# Side-chain changes in an antibody Fv modelled against a Virgibacillus cytosolic protein

The target was a cytosolic protein from Virgibacillus, possibly a single domain of it. The site comprised helical surfaces and adjoining loops, mixing aromatic and aliphatic side chains with several glutamates.

Target sequence: MKTMYDIQQFLRKYGTFIYTGNRLGDLQMMELEINELYELGFIENKTYMEAKMILKKEITSTLKQKKGSH

Starting Fv: VH: QVQLVQSGAEVKKPGASVKVSCKASGYTATPADISWVRQAPGQGIEWMGWINPVTLTTNYAQKVQGRVTMTTDRSTSTAYMDLRSLRSDDTAVYYCARLDLLRSPSTGTLSSAIVWGQGTTVTVSS VL: DVVMTQSPLSLPVTLGQPASISCRSSQSLVDLVGKNSLNWFQQRPGQSPRRLIYKASIRDSGVPDRFSGSGSGTDFTLKISRVEAEDVGFYYCMQYVDDPRTFGGGTKVEIK

Modelled complex:
Amino acid sequence: MKTMYDIQQFLRKYGTFIYTGNRLGDLQMMELEINELYELGFIENKTYMEAKMILKKEITSTLKQKKGSH
Amino acid sequence: QVQLVQSGAEVKKPGASVKVSCKASGYTATPADISWVRQAPGQGIEWMGWINPVTLTTNYAQKVQGRVTMTTDRSTSTAYMDLRSLRSDDTAVYYCARLDLLRSPSTGTLSSAIVWGQGTTVTVSS
Amino acid sequence: DVVMTQSPLSLPVTLGQPASISCRSSQSLVDLVGKNSLNWFQQRPGQSPRRLIYKASIRDSGVPDRFSGSGSGTDFTLKISRVEAEDVGFYYCMQYVDDPRTFGGGTKVEIK
Repeated sequence: MKTMYDIQQFLRKYGTFIYTGNRLGDLQMMELEINELYELGFIENKTYMEAKMILKKEITSTLKQKKGSH
Repeated sequence: QVQLVQSGAEVKKPGASVKVSCKASGYTATPADISWVRQAPGQGIEWMGWINPVTLTTNYAQKVQGRVTMTTDRSTSTAYMDLRSLRSDDTAVYYCARLDLLRSPSTGTLSSAIVWGQGTTVTVSS
Repeated sequence: DVVMTQSPLSLPVTLGQPASISCRSSQSLVDLVGKNSLNWFQQRPGQSPRRLIYKASIRDSGVPDRFSGSGSGTDFTLKISRVEAEDVGFYYCMQYVDDPRTFGGGTKVEIK
């Protein structure tokens, strides 16, 4: 798991479709779903860490873009 | 409901191979690792490994590393465990298992269940 | 490998009395979100295993509330508040914090 596309494709396999029109909100909902699937045993440790790192990068980047547009 | 149906009992000679199948019956839209364990007569449960049916990533127990291959066929919803170079201490009941994801239609809440195959007896005659 | 040690190996119990099974791990079972990655399984004679407890303390669906799991880190307990005839069989703990996943040696519960 290396990209945001990979996370989206992974979540689709579990019936998760996140399109609220708010990128930050969408990213945070993806993170919550990834956490829940991990706790239920559907995601191994390595894949979970990779997904969390990618999501953290994207959330941080999205927050910086919001600050910069103020 | 998902059920796992395994192939029938096998009798093998030392040095042979065995391939046990594990077919999911019913709808299985959710991918999950397929795990294999075994239980020798009068012994506890021993983990053999797992395969992820999406990534095809495998993880094998060190005791069987190099002798086992776990595969899937998504078109038939069937997992396979192939154990080679059989020894008398491979005599056991072999089980497949997987998680089943449950999503409440009213709340969207996630939960899980574990589903087991019925077991396949493999006897390796010395 | 993570070594799982169960005690006792055999547990004769009078019907209606409590039972307690101990499981100890050679290393912490705490996962990446601070939860204990420990399962408890029941295996009735001639049957496939059945999960009773996951994450050390959460009962699986359909498991009677007389079963409870507790503990953290390296020390875990399965309790049956009142043993029934249907509870006869083998009980195994299993860790899933690290690969290979490993089982305890099992505890035989029987009615005396």

Binder residues carry the prefix H: (heavy chain) or L: (light chain), and target residues carry none. Numbering is sequential along each chain rather than by an antibody scheme. All structures and binding outcomes were in silico predictions from a model of the interface, not measurements.

In the starting complex, the heavy chain lay against Y14, L37, L40, F42 and E44 and reached E33, while CDR-L1 rested around Y38. Each variant was built on, and compared with, the best design so far, termed the incumbent.

## Variant 1: L:31 and L:32

D to Y at position L:31, together with L to I at position L:32, was predicted to weaken binding. In the incumbent, both CDR-L1 residues lay against Y38. L:L32 also hydrogen-bonded to it through the backbone and touched N45, Y48 and M49. The variant yielded no reliable pose. Either the bulky ring or the β-branched isoleucine may have disturbed this loop.

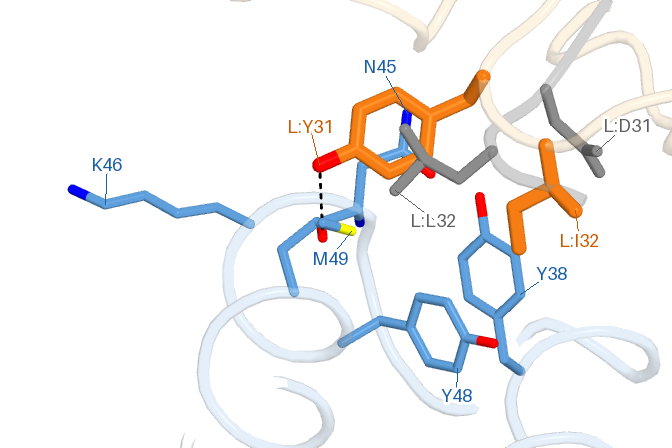
L:D31Y and L:L32I near Y38, N45, Y48 and M49, with old side chains in gray, new ones in orange and target residues in blue. The close-ups each come from a single predicted structure, whose polar contacts are dashed; the text goes by what most predictions agree on, which may be fewer bonds.

## Variant 2: H:104

S to D at position H:104 was predicted to be neutral. Neither side chain at this CDR-H3 position contacted the target consistently. Elsewhere, L:K55 gained a salt bridge to E39 and H:R103 lost its hydrogen bond to the Y14 backbone, among other small shifts. The incumbent was retained.

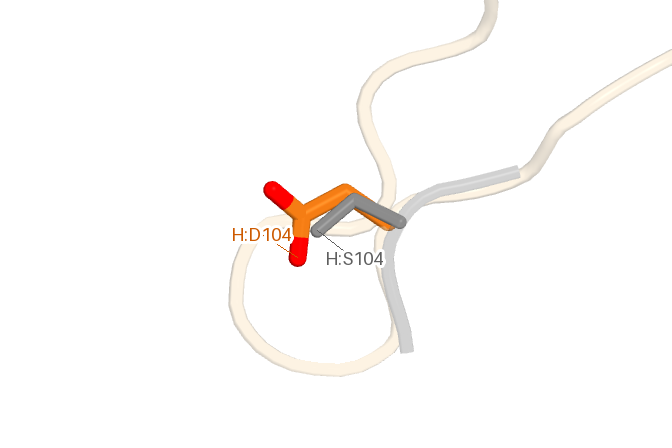
H:S104D, with no target residue close enough to draw.

## Variant 3: H:103

With R to V at position H:103, predicted affinity was lower. The CDR-H3 arginine had formed a salt bridge with E33 and hydrogen bonds to T16 and the Y14 backbone. A short, nonpolar valine can supply none of these, which probably explains why the variant could not be placed with confidence.

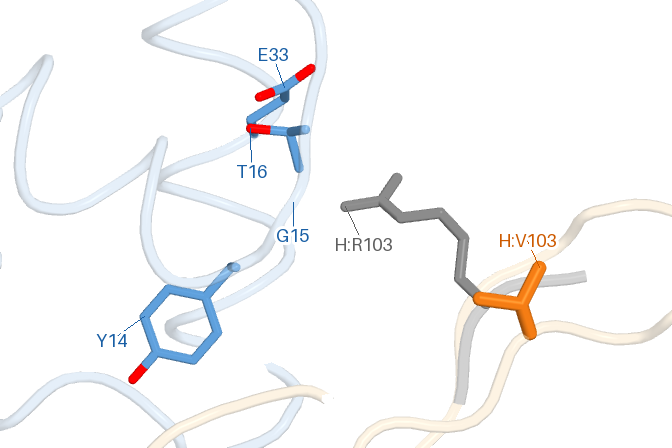
H:R103V beside Y14, G15, T16 and E33.

## Variant 4: H:109

T to R at position H:109 left predicted affinity about the same. Although the site is acidic, the arginine found no lasting partner, and the threonine had none either. Peripheral contacts formed between L:K35 and E39 and between L:Y54 and L40, while the bond from H:R103 to Y14 was lost.

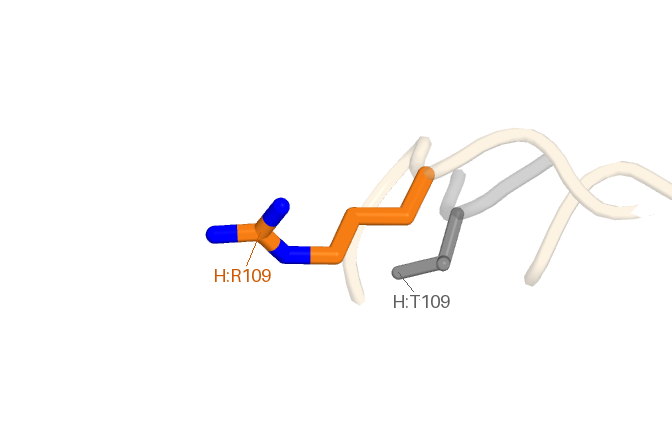
H:T109R, with no target residue within drawing range.

## Variant 5: H:33

D to I at position H:33 was predicted to strengthen binding greatly. The CDR-H1 aspartate had made no stable contact, whereas isoleucine packed against F42, which H:L99 and H:L101 also touched. The change plausibly extended this hydrophobic cluster while removing a carboxylate that was costly to bury beside an aromatic ring.

Nearby, H:T57 gained a hydrogen bond to E44, H:A32 left F42, and H:P31 lost its backbone bond to Y14. This variant became the incumbent.

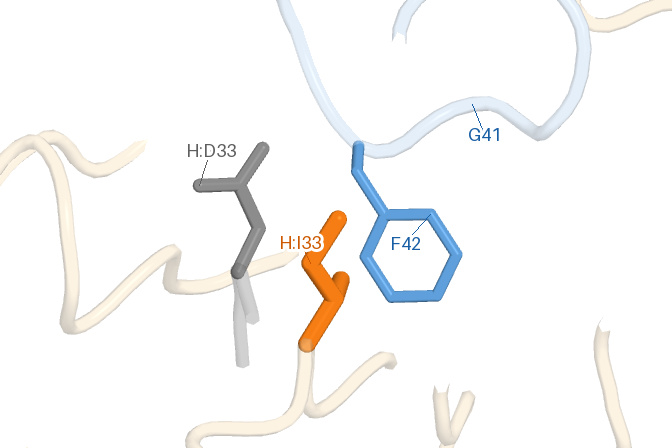
H:D33I beside G41 and F42.

## Variant 6: L:33 and L:99

The variant combining V to A at position L:33 with D to Y at position L:99 outperformed the incumbent in silico. In CDR-L1, alanine kept valine's contacts with Y38 and E39 but not those with N35 and Y48. In CDR-L3, where aspartate had no steady partner, tyrosine packed against E44 and hydrogen-bonded to it, while H:T57 lost its own bond to E44.

A neutral hydrogen-bond donor should suit a glutamate better than another acid does, but the two contributions were not separated. Both changes were carried forward.

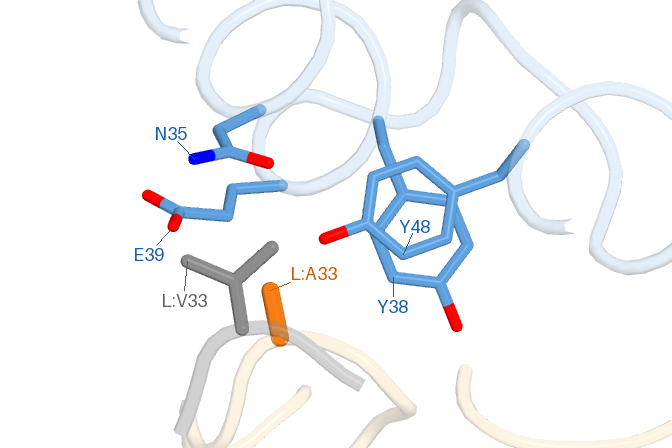
L:V33A beside N35, Y38, E39 and Y48.

## Variant 7: H:113

A to S at position H:113 was predicted to be beneficial. Neither residue at this CDR-H3 position engaged the target steadily, so the contacts did not explain the gain. An effect on loop conformation was possible but not shown. The serine joined the incumbent.

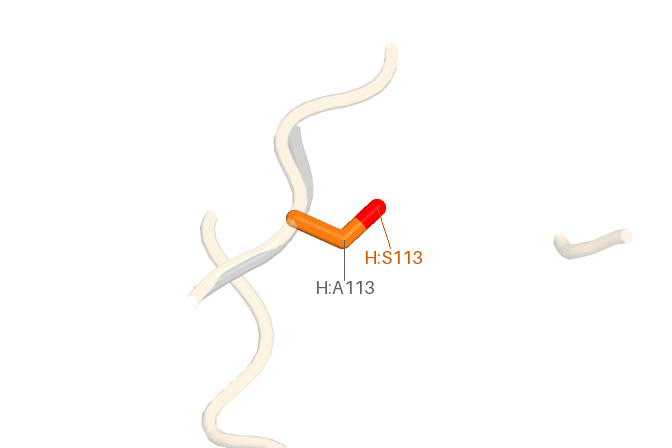
H:A113S, with no target residue near enough to show.

## Variant 8: H:53 and L:31

P to L at position H:53, paired with D to N at position L:31, had little effect on predicted binding. The CDR-H2 position lacked a stable contact before and after. Asparagine, close to aspartate in size and shape, preserved the packing against Y38, suggesting that negative charge was not essential at L:31. Neither change was kept.

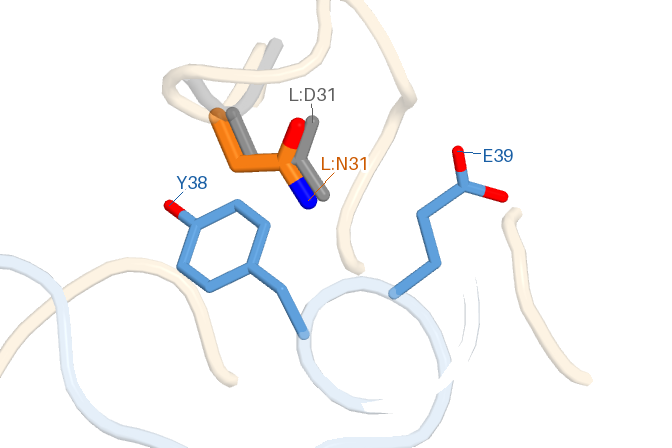
L:D31N beside Y38 and E39.

## Variant 9: L:32

Predicted affinity was essentially unchanged by L to F at position L:32. Phenylalanine reproduced leucine's backbone hydrogen bond to Y38 and its packing against Y38, N45, Y48 and M49. This patch apparently accommodated a ring without rewarding the extra bulk, and leucine was retained.

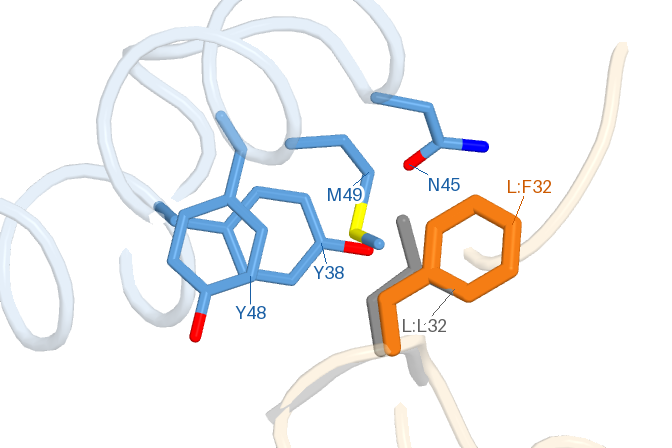
L:L32F among Y38, N45, Y48 and M49.

## Variant 10: L:31

D to K at position L:31 was predicted to impair binding. Lysine still packed against Y38 and added a hydrogen bond to its backbone, but H:N52 lost its hydrogen bond to Y14 across the site. Since asparagine had been tolerated, the lysine's length or positive charge was a likelier cause than loss of the acid.

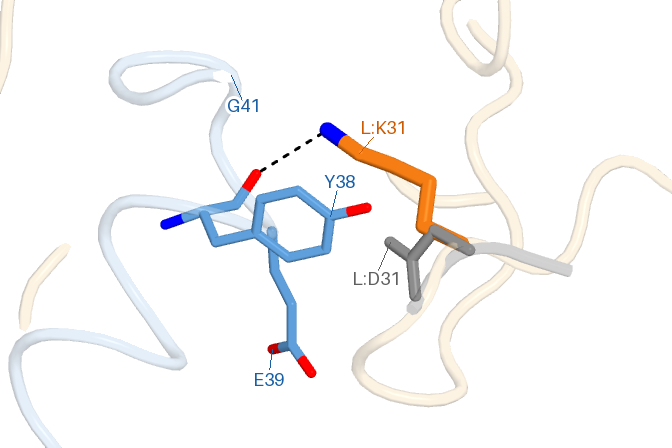
L:D31K beside Y38, E39 and G41.

## Variant 11: H:110 and L:31

A variant with L to I at position H:110 and D to G at position L:31 underperformed in silico. The CDR-H3 isoleucine kept leucine's contacts with E36 and L37 and added L40, whereas glycine only grazed Y38. H:R103 regained its bond to Y14, but H:N52 lost its own, and L:Y99 parted from E44. Glycine may have loosened CDR-L1, although a cost from the isoleucine could not be excluded.

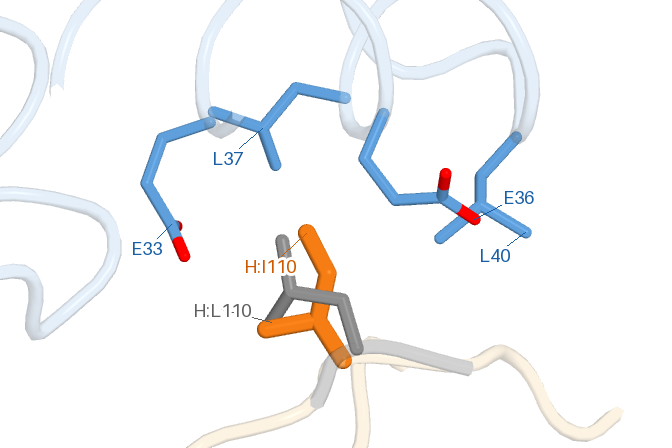
H:L110I beside E33, E36, L37 and L40.

## Variant 12: H:29 and H:106

A to S at position H:29 and S to T at position H:106 were together predicted to be neutral. These conservative changes in CDR-H1 and CDR-H3 involved no persistent target contact, old or new. The incumbent stood.

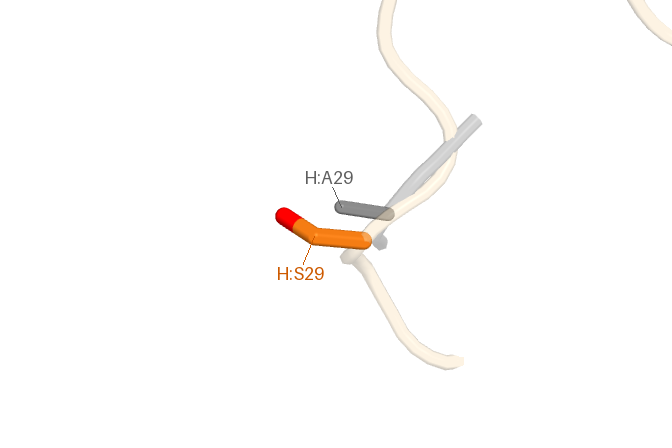
H:A29S, with no target residue close enough to draw.

## Variant 13: L:31 and L:99

Predicted affinity was much lower with D to W at position L:31 and Y to N at position L:99. Tryptophan did not keep the contact with Y38, and asparagine kept neither the packing nor the hydrogen bond with E44. The pose shifted, moving H:W50 from E44 to L40 and breaking the bond between H:N52 and Y14. A large indole in CDR-L1 and the loss of the CDR-L3 ring could each have contributed.

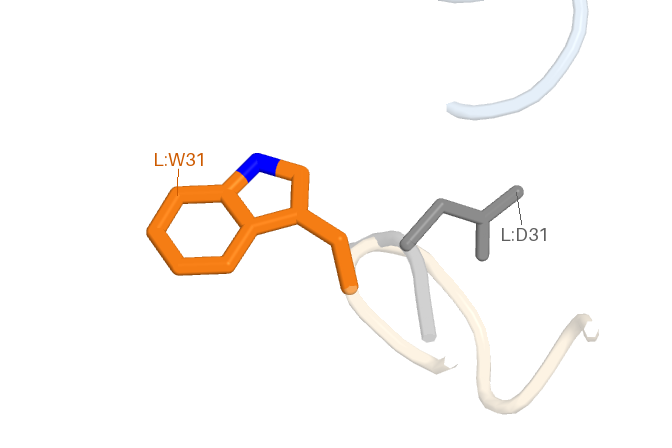
L:D31W, with the old binder laid onto the new pose and no target residue close enough to draw.

## Variant 14: H:100 and L:99

D to N at position H:100, combined with Y to D at position L:99, was predicted to be deleterious. The CDR-H3 residue made only glancing contact with F42 in either form, while restoring aspartate at L:99 removed the packing and hydrogen bond with E44. This supported a role for the tyrosine, though the accompanying change prevented a firm assignment.

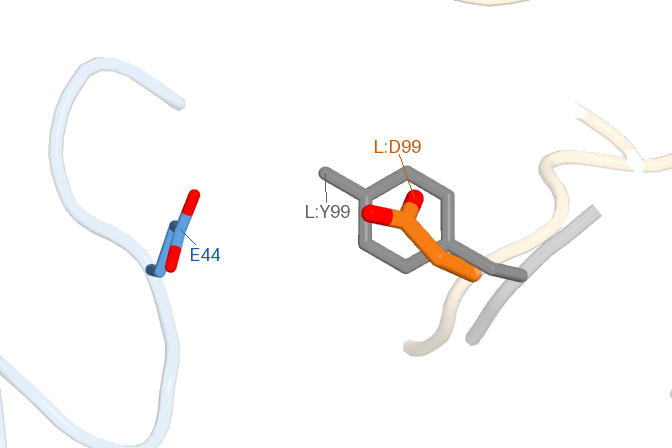
L:Y99D near E44.

## Variant 15: H:109

T to R at position H:109, now made on the later incumbent, produced no clear difference in predicted affinity. Threonine had no steady contact, and arginine merely brushed E36, while L:K55 lost its salt bridge to that glutamate. The added charge seemed to offer no net advantage, and threonine was kept.

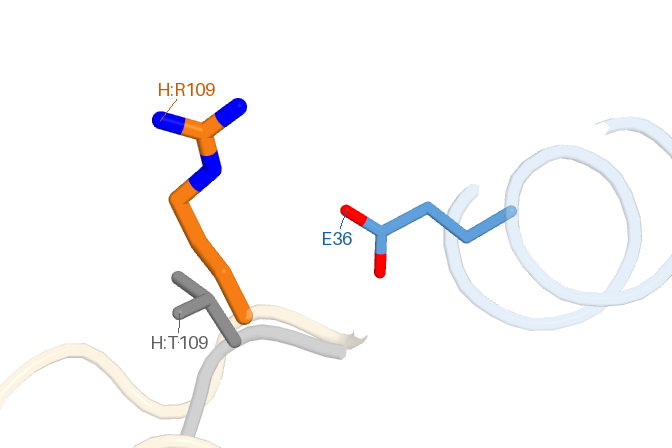
H:T109R near E36.

## Variant 16: H:54 and L:31

V to W at position H:54, together with D to W at position L:31, was predicted to weaken binding severely. In CDR-H2, tryptophan kept valine's contact with Y14 but lost K13. At L:31, tryptophan lay against N35 and E39 instead of Y38. The pose shifted, H:W50 left E44, and the hydrogen bonds from H:N52 to Y14 and from L:L32 to Y38 were lost.

Both variants containing L:W31 were displaced, suggesting that this residue was too bulky, although it was never tested alone.

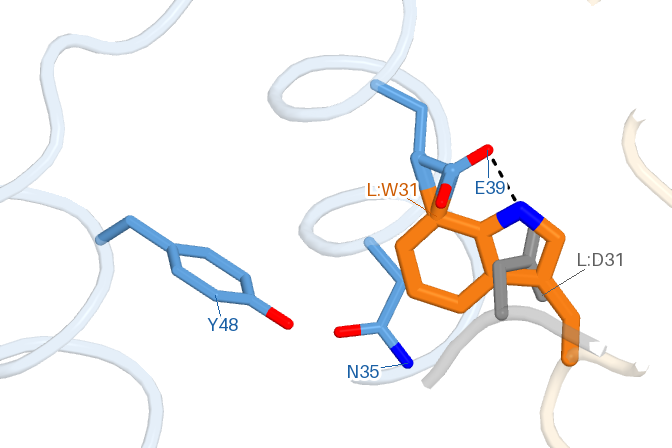
L:D31W near N35, E39 and Y48, with the old binder laid onto the new pose.

## Final design and preferences of the site

The best design was variant 7, carrying H:D33I, H:A113S, L:V33A and L:D99Y. It far outperformed the starting Fv in silico, and its modelled interface was of moderate confidence.

Final Fv: VH: QVQLVQSGAEVKKPGASVKVSCKASGYTATPAIISWVRQAPGQGIEWMGWINPVTLTTNYAQKVQGRVTMTTDRSTSTAYMDLRSLRSDDTAVYYCARLDLLRSPSTGTLSSSIVWGQGTTVTVSS VL: DVVMTQSPLSLPVTLGQPASISCRSSQSLVDLAGKNSLNWFQQRPGQSPRRLIYKASIRDSGVPDRFSGSGSGTDFTLKISRVEAEDVGFYYCMQYVDYPRTFGGGTKVEIK

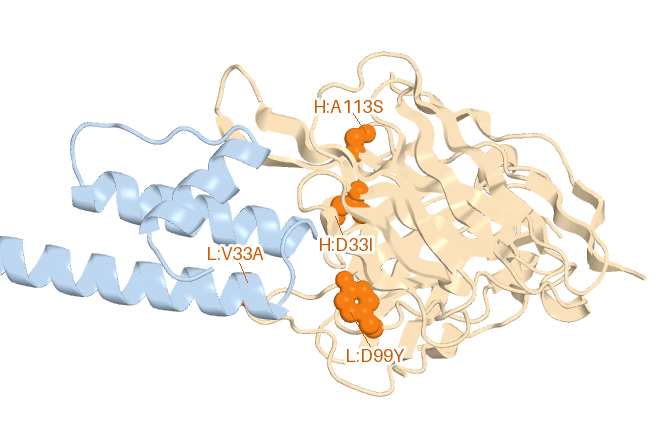
The final complex, with the target in pale blue, the binder in pale orange and side chains that differ from the start as orange spheres.

The predictions favored a hydrophobic core over Y14, L37 and F42, formed by H:I33, H:L99 and H:L101 and flanked by H:L110. Replacing the acid at H:33 with isoleucine gave the largest gain. Around this core, they favored arginine at H:103 for E33 and T16, and probably tyrosine at L:99, alongside H:W50, for E44. H:N52 bonded to Y14, and L:K55 paired with E36 and E39. Serine was preferred to alanine at H:113 for reasons the contacts did not reveal.

Against Y38, the predictions favored a short polar side chain, D or N, at L:31 and accepted L or F at L:32, with alanine sufficient at L:33. They argued against lysine at L:31 and, from paired changes only, against glycine or large aromatics there. They also disfavored giving up H:R103 or L:Y99, and gave no reward for adding charge at H:104 or H:109, where the side chains had no firm partner.